Substitutions in a minibinder against a CheW-like domain

The target was a CheW-like domain-containing protein from Bacillota, and the sequence used may be one domain of it.

Target sequence: MDYENIEEFEDIEFPWLIFKLNSNLYTVNSKLITSIVIKPDEMTFVPNVANYMSGLIHLRGNVVPLINLKALFKISSKNEDVNEEEQKDVKGMVIVLEKDNSFAGLIVDEVLSVENITIFEETEEIRKMYKSGFIKGVAKGQKNSDVFLILDEERIMSMA

The site combined a largely hydrophobic patch of the target's strands (F120, V138, V147, L149) with a helix bearing I126 and M129 and the loop after it (Y130, K131, S132). The target's N24 and Y26 offered hydrogen bonds nearby. The starting design, a 90-residue minibinder, laid its first helix across this surface.

Starting sequence: GPPPPSPEQQRKLDDLLFRLKAVAILYQQQYPDDPDFLDDLRDSLIRAARRRGYTAKVEITDDGVRFLLRDLDDPDAEYEVEIKVDLKPQ

Co-folded model of the target and the binder:
Amino acid sequence: MDYENIEEFEDIEFPWLIFKLNSNLYTVNSKLITSIVIKPDEMTFVPNVANYMSGLIHLRGNVVPLINLKALFKISSKNEDVNEEEQKDVKGMVIVLEKDNSFAGLIVDEVLSVENITIFEETEEIRKMYKSGFIKGVAKGQKNSDVFLILDEERIMSMA
Amino acid sequence: GPPPPSPEQQRKLDDLLFRLKAVAILYQQQYPDDPDFLDDLRDSLIRAARRRGYTAKVEITDDGVRFLLRDLDDPDAEYEVEIKVDLKPQ
């Protein structure tokens, strides 16, 4: 019986937000999202923290730590040879999550859409690859070849 | 050339390609600078295809991965297919 394939994601009533880090697509359930904002120019710097902790912002009375997902996932920018003018104008988005009265802002490159997704049964090989990262599953998009990497939001938020 | 896949074979092939792409993306996410990652990726893709009833020859290309797949249950069913994924090292 393959009941684990159907029941792993109890938040099926809420659509999933699709976002981008470089050329790859990721997803997180919208139930956890309290806001999506343009990455602010000003953040409160926090010294002596991990390189993926970009700073703090105040949002509607809450202090929200900002996590740079590319730094956390150890993803290098593919536009390393891009001139400095493009680097200065790069804008990102912040996806603010709340779970159990904790907040985290995830810095991403681009927010694309909100979709329903189909979750596939994981093989042992794919599951082993999740053990060293912050991904807890793989989802199929509306197109046959679309692959969405499902964030392990609990693990990511624990890094704040 | 070989005959085109039946509708059932096409559905099986489409499911395989989705899963092979997932493996490739997850490897790229975890090991972009490791020279050994391409050999490990090739091995992982071959194993993933075999688990689903295909032998695979795997070629890393500039735009992704090219496969020569042979259906273990149908000796006449051989397919050349590509997935697009950025595997270039940093």

Every structure and binding effect described here was inferred by computation, not observed. Each mutant was built on the current lead, initially the starting design, and compared with it. Substitutions always refer to the binder.

Mutant 1. K88→R changed a loop residue near the binder's C-terminus that had no stable contact with the target. The variant's predicted affinity was maintained. The arginine found no partner either, so this exchange of positive side chains apparently left the interface alone. It was not kept.

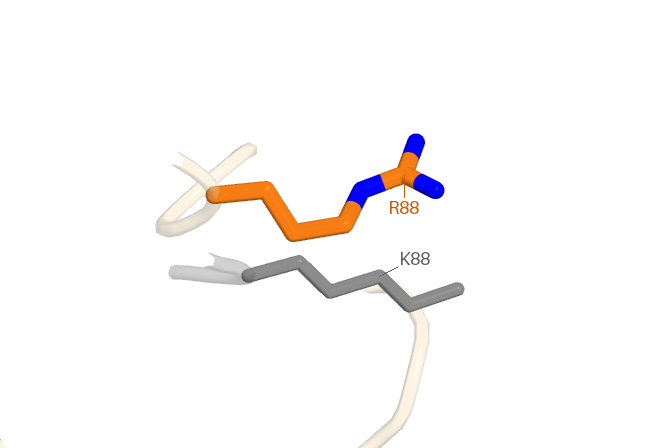
K88→R, with no target residue near enough to draw; in the close-ups the old side chain is gray, the new one orange and target residues blue. Each close-up shows one of several predicted models, with close polar atoms joined by dashes; the text follows the consensus of the predictions, so the two can differ.

Mutant 2. I25→P replaced a first-helix residue that rested against the target's N24, V147 and L149. Once it was introduced, the modelled interaction weakened sharply, and the binder could no longer be placed reliably. Proline lacks a backbone amide hydrogen and tends to kink helices, so it probably disturbed the segment carrying most of the interface. The current lead stood.

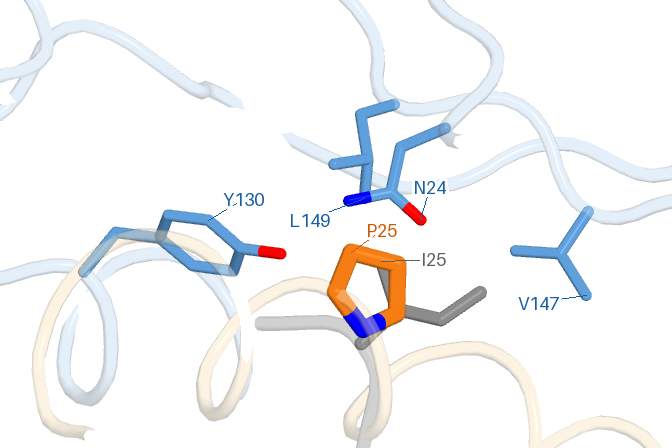
I25→P, with target residues N24, Y130, V147 and L149.

Mutant 3. F18→H altered a first-helix ring that lay against the target's F120, V138, A139, K140 and V147. Engineered into the current lead, it greatly loosened predicted binding. No dependable arrangement of the complex emerged. Histidine is smaller and more polar than phenylalanine, and was likely a poor cover for this mostly nonpolar patch. The mutant was dropped.

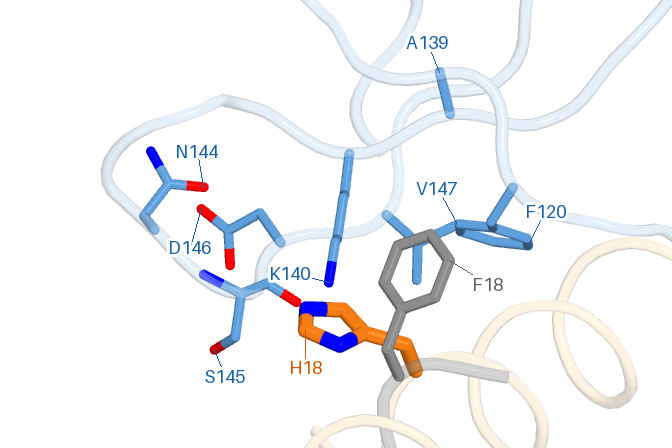
F18→H, with target residues F120, A139, K140, S145, D146 and V147.

Mutant 4. V23→A shortened the first-helix side chain that met I126 and M129 on the target's helix. With the binder carrying it, computed affinity fell steeply. The alanine only grazed target M129, and new contacts from binder Q30 to target Y130 and binder D86 to target S23 did not compensate. Valine's methyl groups seemed necessary to fill the space between the helices, and it stayed.

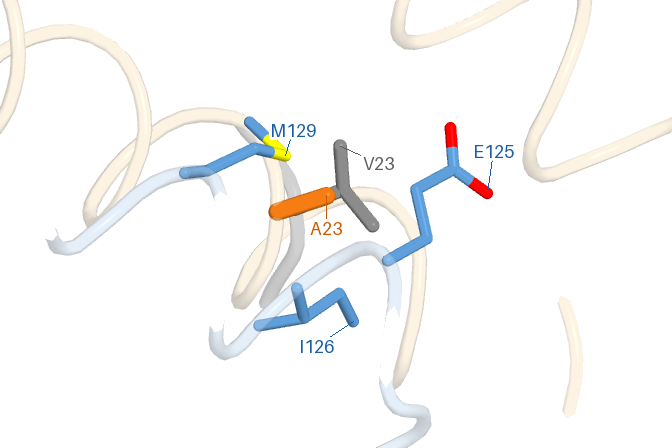
V23→A, with target residues E125, I126 and M129.

Mutant 5. L26→F changed a residue in the middle of the binding face, nestled among the target's M129, Y130, I135 and L149. The variant's predicted affinity decreased greatly, and its position on the target became uncertain. Both side chains are hydrophobic, so shape was the likelier problem: a broad, rigid ring may not have fitted where the branched leucine did. Leucine was retained.

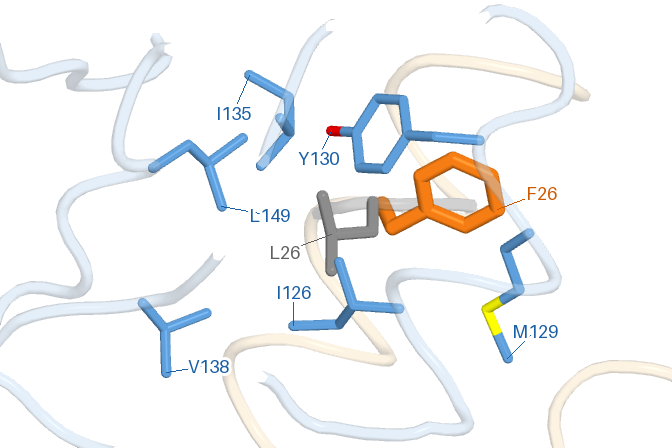
L26→F, with target residues I126, M129, Y130, I135, V138 and L149.

Mutant 6. F18→W returned to the phenylalanine lying on the target's F120, V138, A139, K140 and V147. Once it was introduced, the modelled interaction strengthened. The tryptophan kept the target's A139, K140 and V147, reached E121 and S145, and hydrogen-bonded to the backbone of D146. Elsewhere, binder D86 gained a hydrogen bond to target S23, while binder R47 lost its salt bridge to target E125. The indole probably suited the site by pairing a wide nonpolar face with an NH donor, whereas histidine had offered a donor on a much smaller ring. This became the current lead.

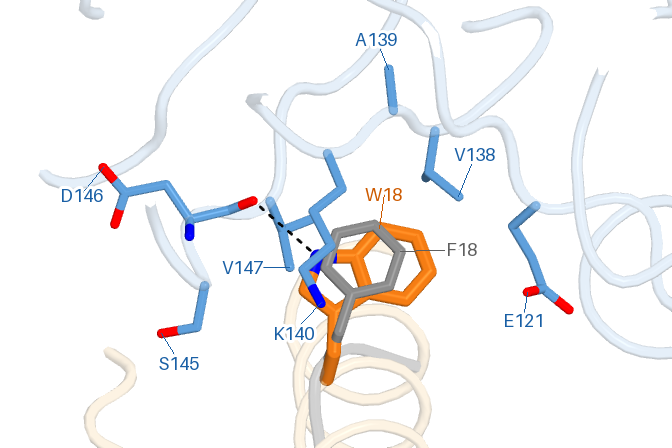
F18→W, with target residues E121, V138, A139, K140, S145, D146 and V147.

Mutant 7. Y31→W enlarged a loop residue just past the first helix, which brushed the target's K128 and M129. In the current lead, the substitution loosened predicted binding. The tryptophan only skimmed target K74, and binder V23 lost its packing against target I126, although binder Q29 and Q30 gained hydrogen bonds. The bulkier ring may have shifted how the helix sat. It was not carried forward.

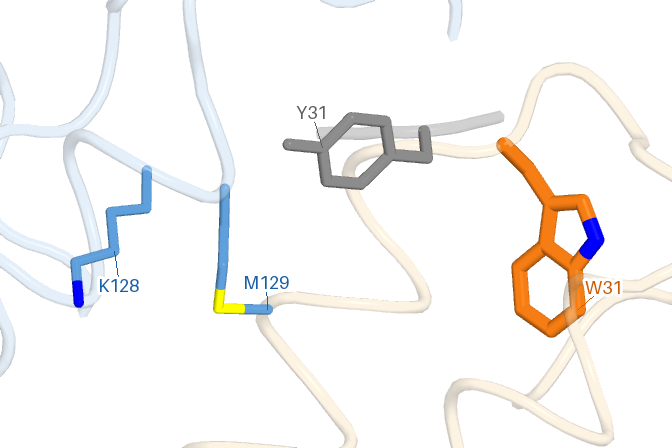
Y31→W, with target residues K128 and M129.

Mutant 8. I25→L exchanged isomers at a position now resting on the target's V147 and L149. With leucine there, computed affinity held about steady. The side chain kept the same partners, and the neighbors traded contacts: binder L26, for instance, gained target V138 but lost M129. Similar volume and hydrophobicity likely explained the even result. The current lead was unchanged.

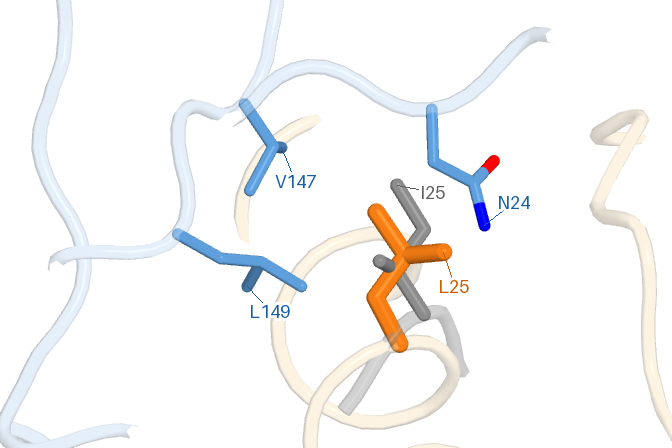
I25→L, with target residues N24, V147 and L149.

Mutant 9. I25→V removed one carbon from the same isoleucine, still on the target's V147 and L149. The variant's predicted affinity increased. Valine kept both partners, while binder L26 gained packing against target L149, and binder Q30 met target K131 and hydrogen-bonded to its backbone. A smaller side chain, with the helical backbone intact, may have let the neighbors settle closer. This became the current lead.

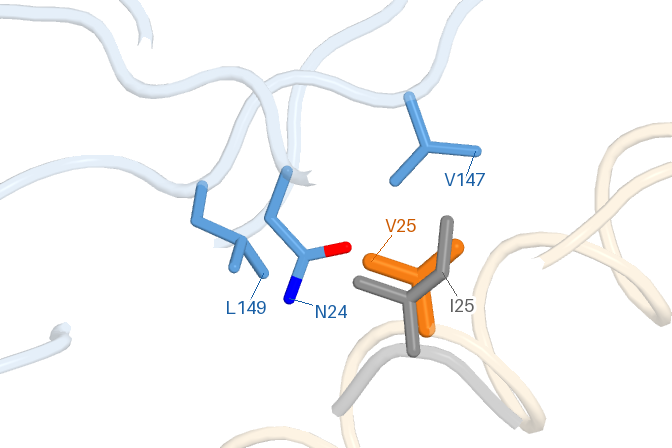
I25→V, with target residues N24, V147 and L149.

Mutant 10. Q29→H changed a residue late in the first helix that leaned on the target's Y26 and L149. Once it was introduced, the modelled interaction weakened markedly. The histidine itself looked well placed, hydrogen-bonding to target Y26 and adding packing against F73 and I135. However, binder Q30 lost its hydrogen bond to the backbone of target S132, and binder Y31 lost both its packing and its backbone hydrogen bond with target M129. Accommodating the ring may have come at the expense of these particular neighbors. The mutant was set aside.

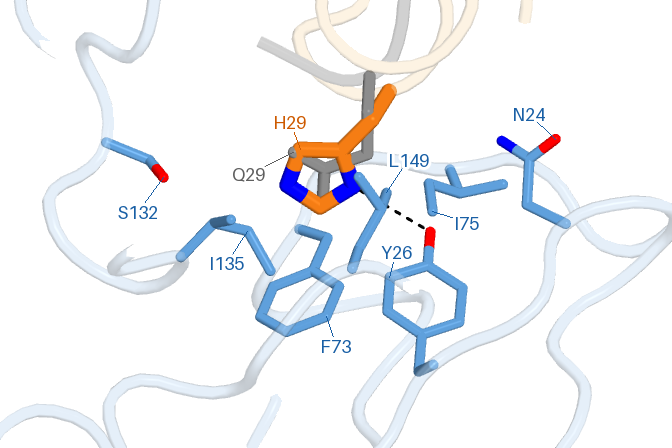
Q29→H, with target residues N24, Y26, F73, I75, S132, I135 and L149.

Mutant 11. D15→E/Y31→L/R47→I/D86→G combined four substitutions. Binder D15, in the first helix, had no stable contact, and R47, in the second, grazed target E125. Binder Y31 lay against the target's M129 and K131 and hydrogen-bonded to the M129 backbone, while binder D86, in a loop, bonded to target S23 and formed a salt bridge with K78. Together, the substitutions greatly loosened predicted binding. None of the new residues held a lasting contact. Binder V23 also lost target M129, and binder Q30 lost target K131. The vanished contacts at positions 31 and 86 were plausible causes, but the effects could not be separated. None was kept.

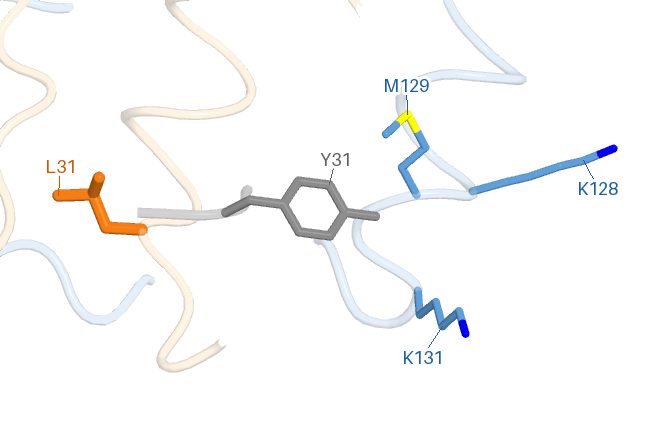
Y31→L, with target residues K128, M129 and K131.

Mutant 12. W18→F/V23→I/Q30→F/R51→I touched both helices. Binder W18 covered the strand patch and bonded to the target's D146 backbone, and binder V23 met the target's I126 and M129. Binder Q30 hydrogen-bonded to the target's K131 and S132, and binder R51 formed a salt bridge with target E124. With this set, computed affinity fell. The isoleucine at 23 kept its partners, and the phenylalanine at 30 rested on the target's M129, Y130 and I135. The hydrogen bonds from positions 18 and 30 and the salt bridge were gone, however, and binder Y31 lost its contacts. Reversing the gain of mutant 6 probably contributed, though no substitution was isolated here. The current lead stood.

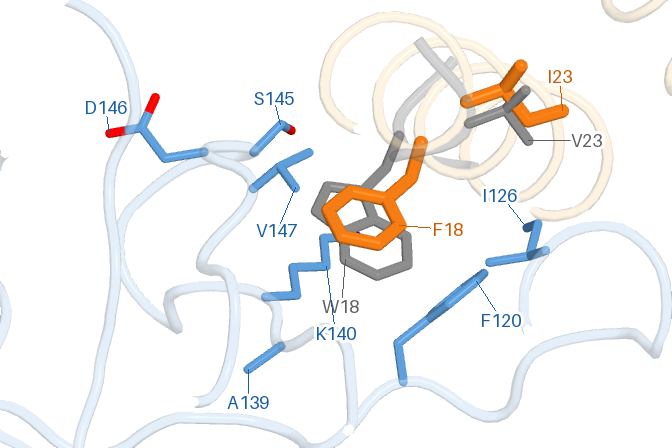
W18→F and V23→I, with target residues F120, I126, A139, K140, S145, D146 and V147.

Mutant 13. R19→D reversed the charge of a first-helix residue that only skirted the target's F120, E121 and T123. The variant's predicted affinity was essentially maintained. The aspartate lightly touched the target's T123 and I126, and binder R47, R51 and Q90 picked up peripheral contacts. Position 19 seemed too loosely engaged for its charge to matter much. The substitution was not adopted.

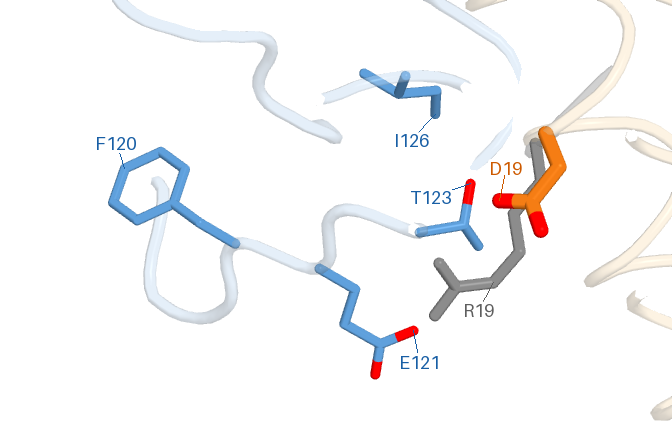
R19→D, with target residues F120, E121, T123 and I126.

Mutant 14. D86→A removed the loop carboxylate that hydrogen-bonded to target S23 and paired with target K78. Once it was introduced, the modelled interaction weakened. The alanine kept only a faint contact with target S23, and binder Q30 lost its packing against target K131. A methyl group can form neither polar interaction, which suggested that the aspartate contributed despite lying outside the main helix. It was retained.

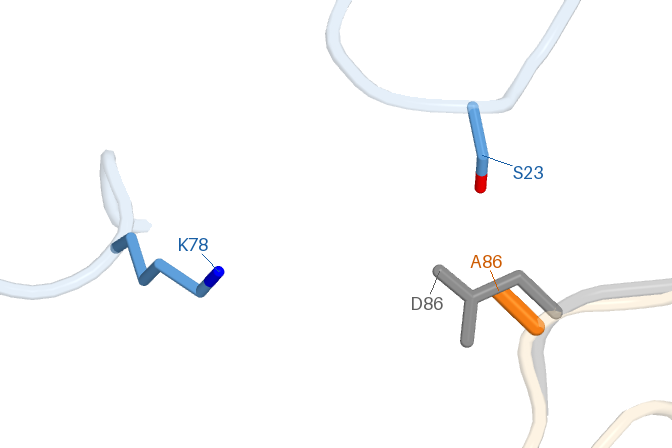
D86→A, with target residues S23 and K78.

Mutant 15. Q29→H/Q30→E/Y31→F/K88→R changed three consecutive residues around the end of the first helix and one that made no stable contact. Binder Q29 touched the target's Y26 and L149, binder Q30 bonded to the target's K131 and S132, and binder Y31 engaged the target's M129 and K131. Engineered into the current lead, the set tightened predicted binding. The histidine made the same contacts as in mutant 10, but this time its neighbors held on. Binder E30 hydrogen-bonded to the target's K131 and S132 backbones and the S132 side chain, while binder F31 lay against the target's M129 and K131. Binder R88 had no partner. A carboxylate is a good acceptor for backbone NH groups and may have secured this end of the helix, but neither Q30→E nor Y31→F was tested alone. All four were carried forward.

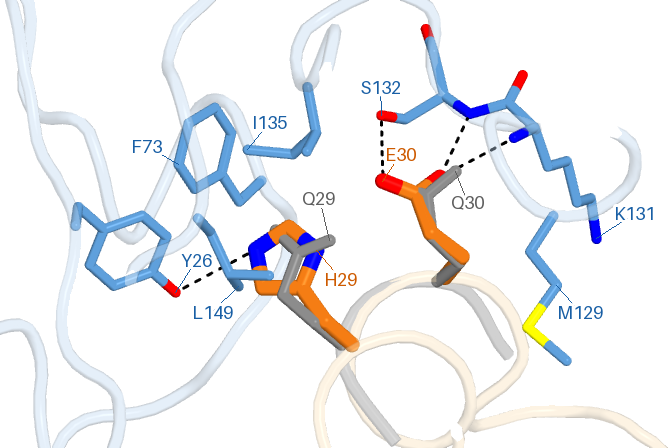
Q30→E and Q29→H, with target residues Y26, F73, M129, K131, S132, I135 and L149.

Mutant 15 was the best design overall, differing from the start by F18→W/I25→V/Q29→H/Q30→E/Y31→F/K88→R. It was predicted to bind far better than the starting design, and its interface was modelled with confidence.

Final sequence: GPPPPSPEQQRKLDDLLWRLKAVAVLYQHEFPDDPDFLDDLRDSLIRAARRRGYTAKVEITDDGVRFLLRDLDDPDAEYEVEIKVDLRPQ

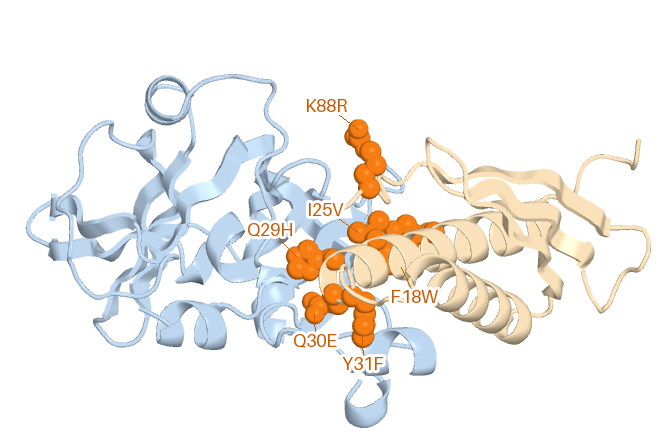
The final complex, with the target pale blue, the binder pale orange and side chains that differ from the start as orange spheres.

For this target, the predictions favored an unbroken helix with a closely fitted hydrophobic face. Binder position 18 did best with a large aromatic, tryptophan, covering the target's strands and bonding to the D146 backbone. The middle of the face favored aliphatic side chains: valine at 23 against the target's I126 and M129, valine at 25 on its V147 and L149, and leucine at 26 beside its M129 and Y130. At the helix end, histidine at 29 was favored only in the combination that included glutamate at 30, bonding to the target's K131–S132 loop, and phenylalanine at 31. Aspartate at 86, near target S23, was worth keeping, while positions 19 and 88 tolerated the changes tried. The predictions argued against histidine at 18, alanine at 23 or 86, proline at 25, phenylalanine at 26, tryptophan at 31, and histidine at 29 on its own.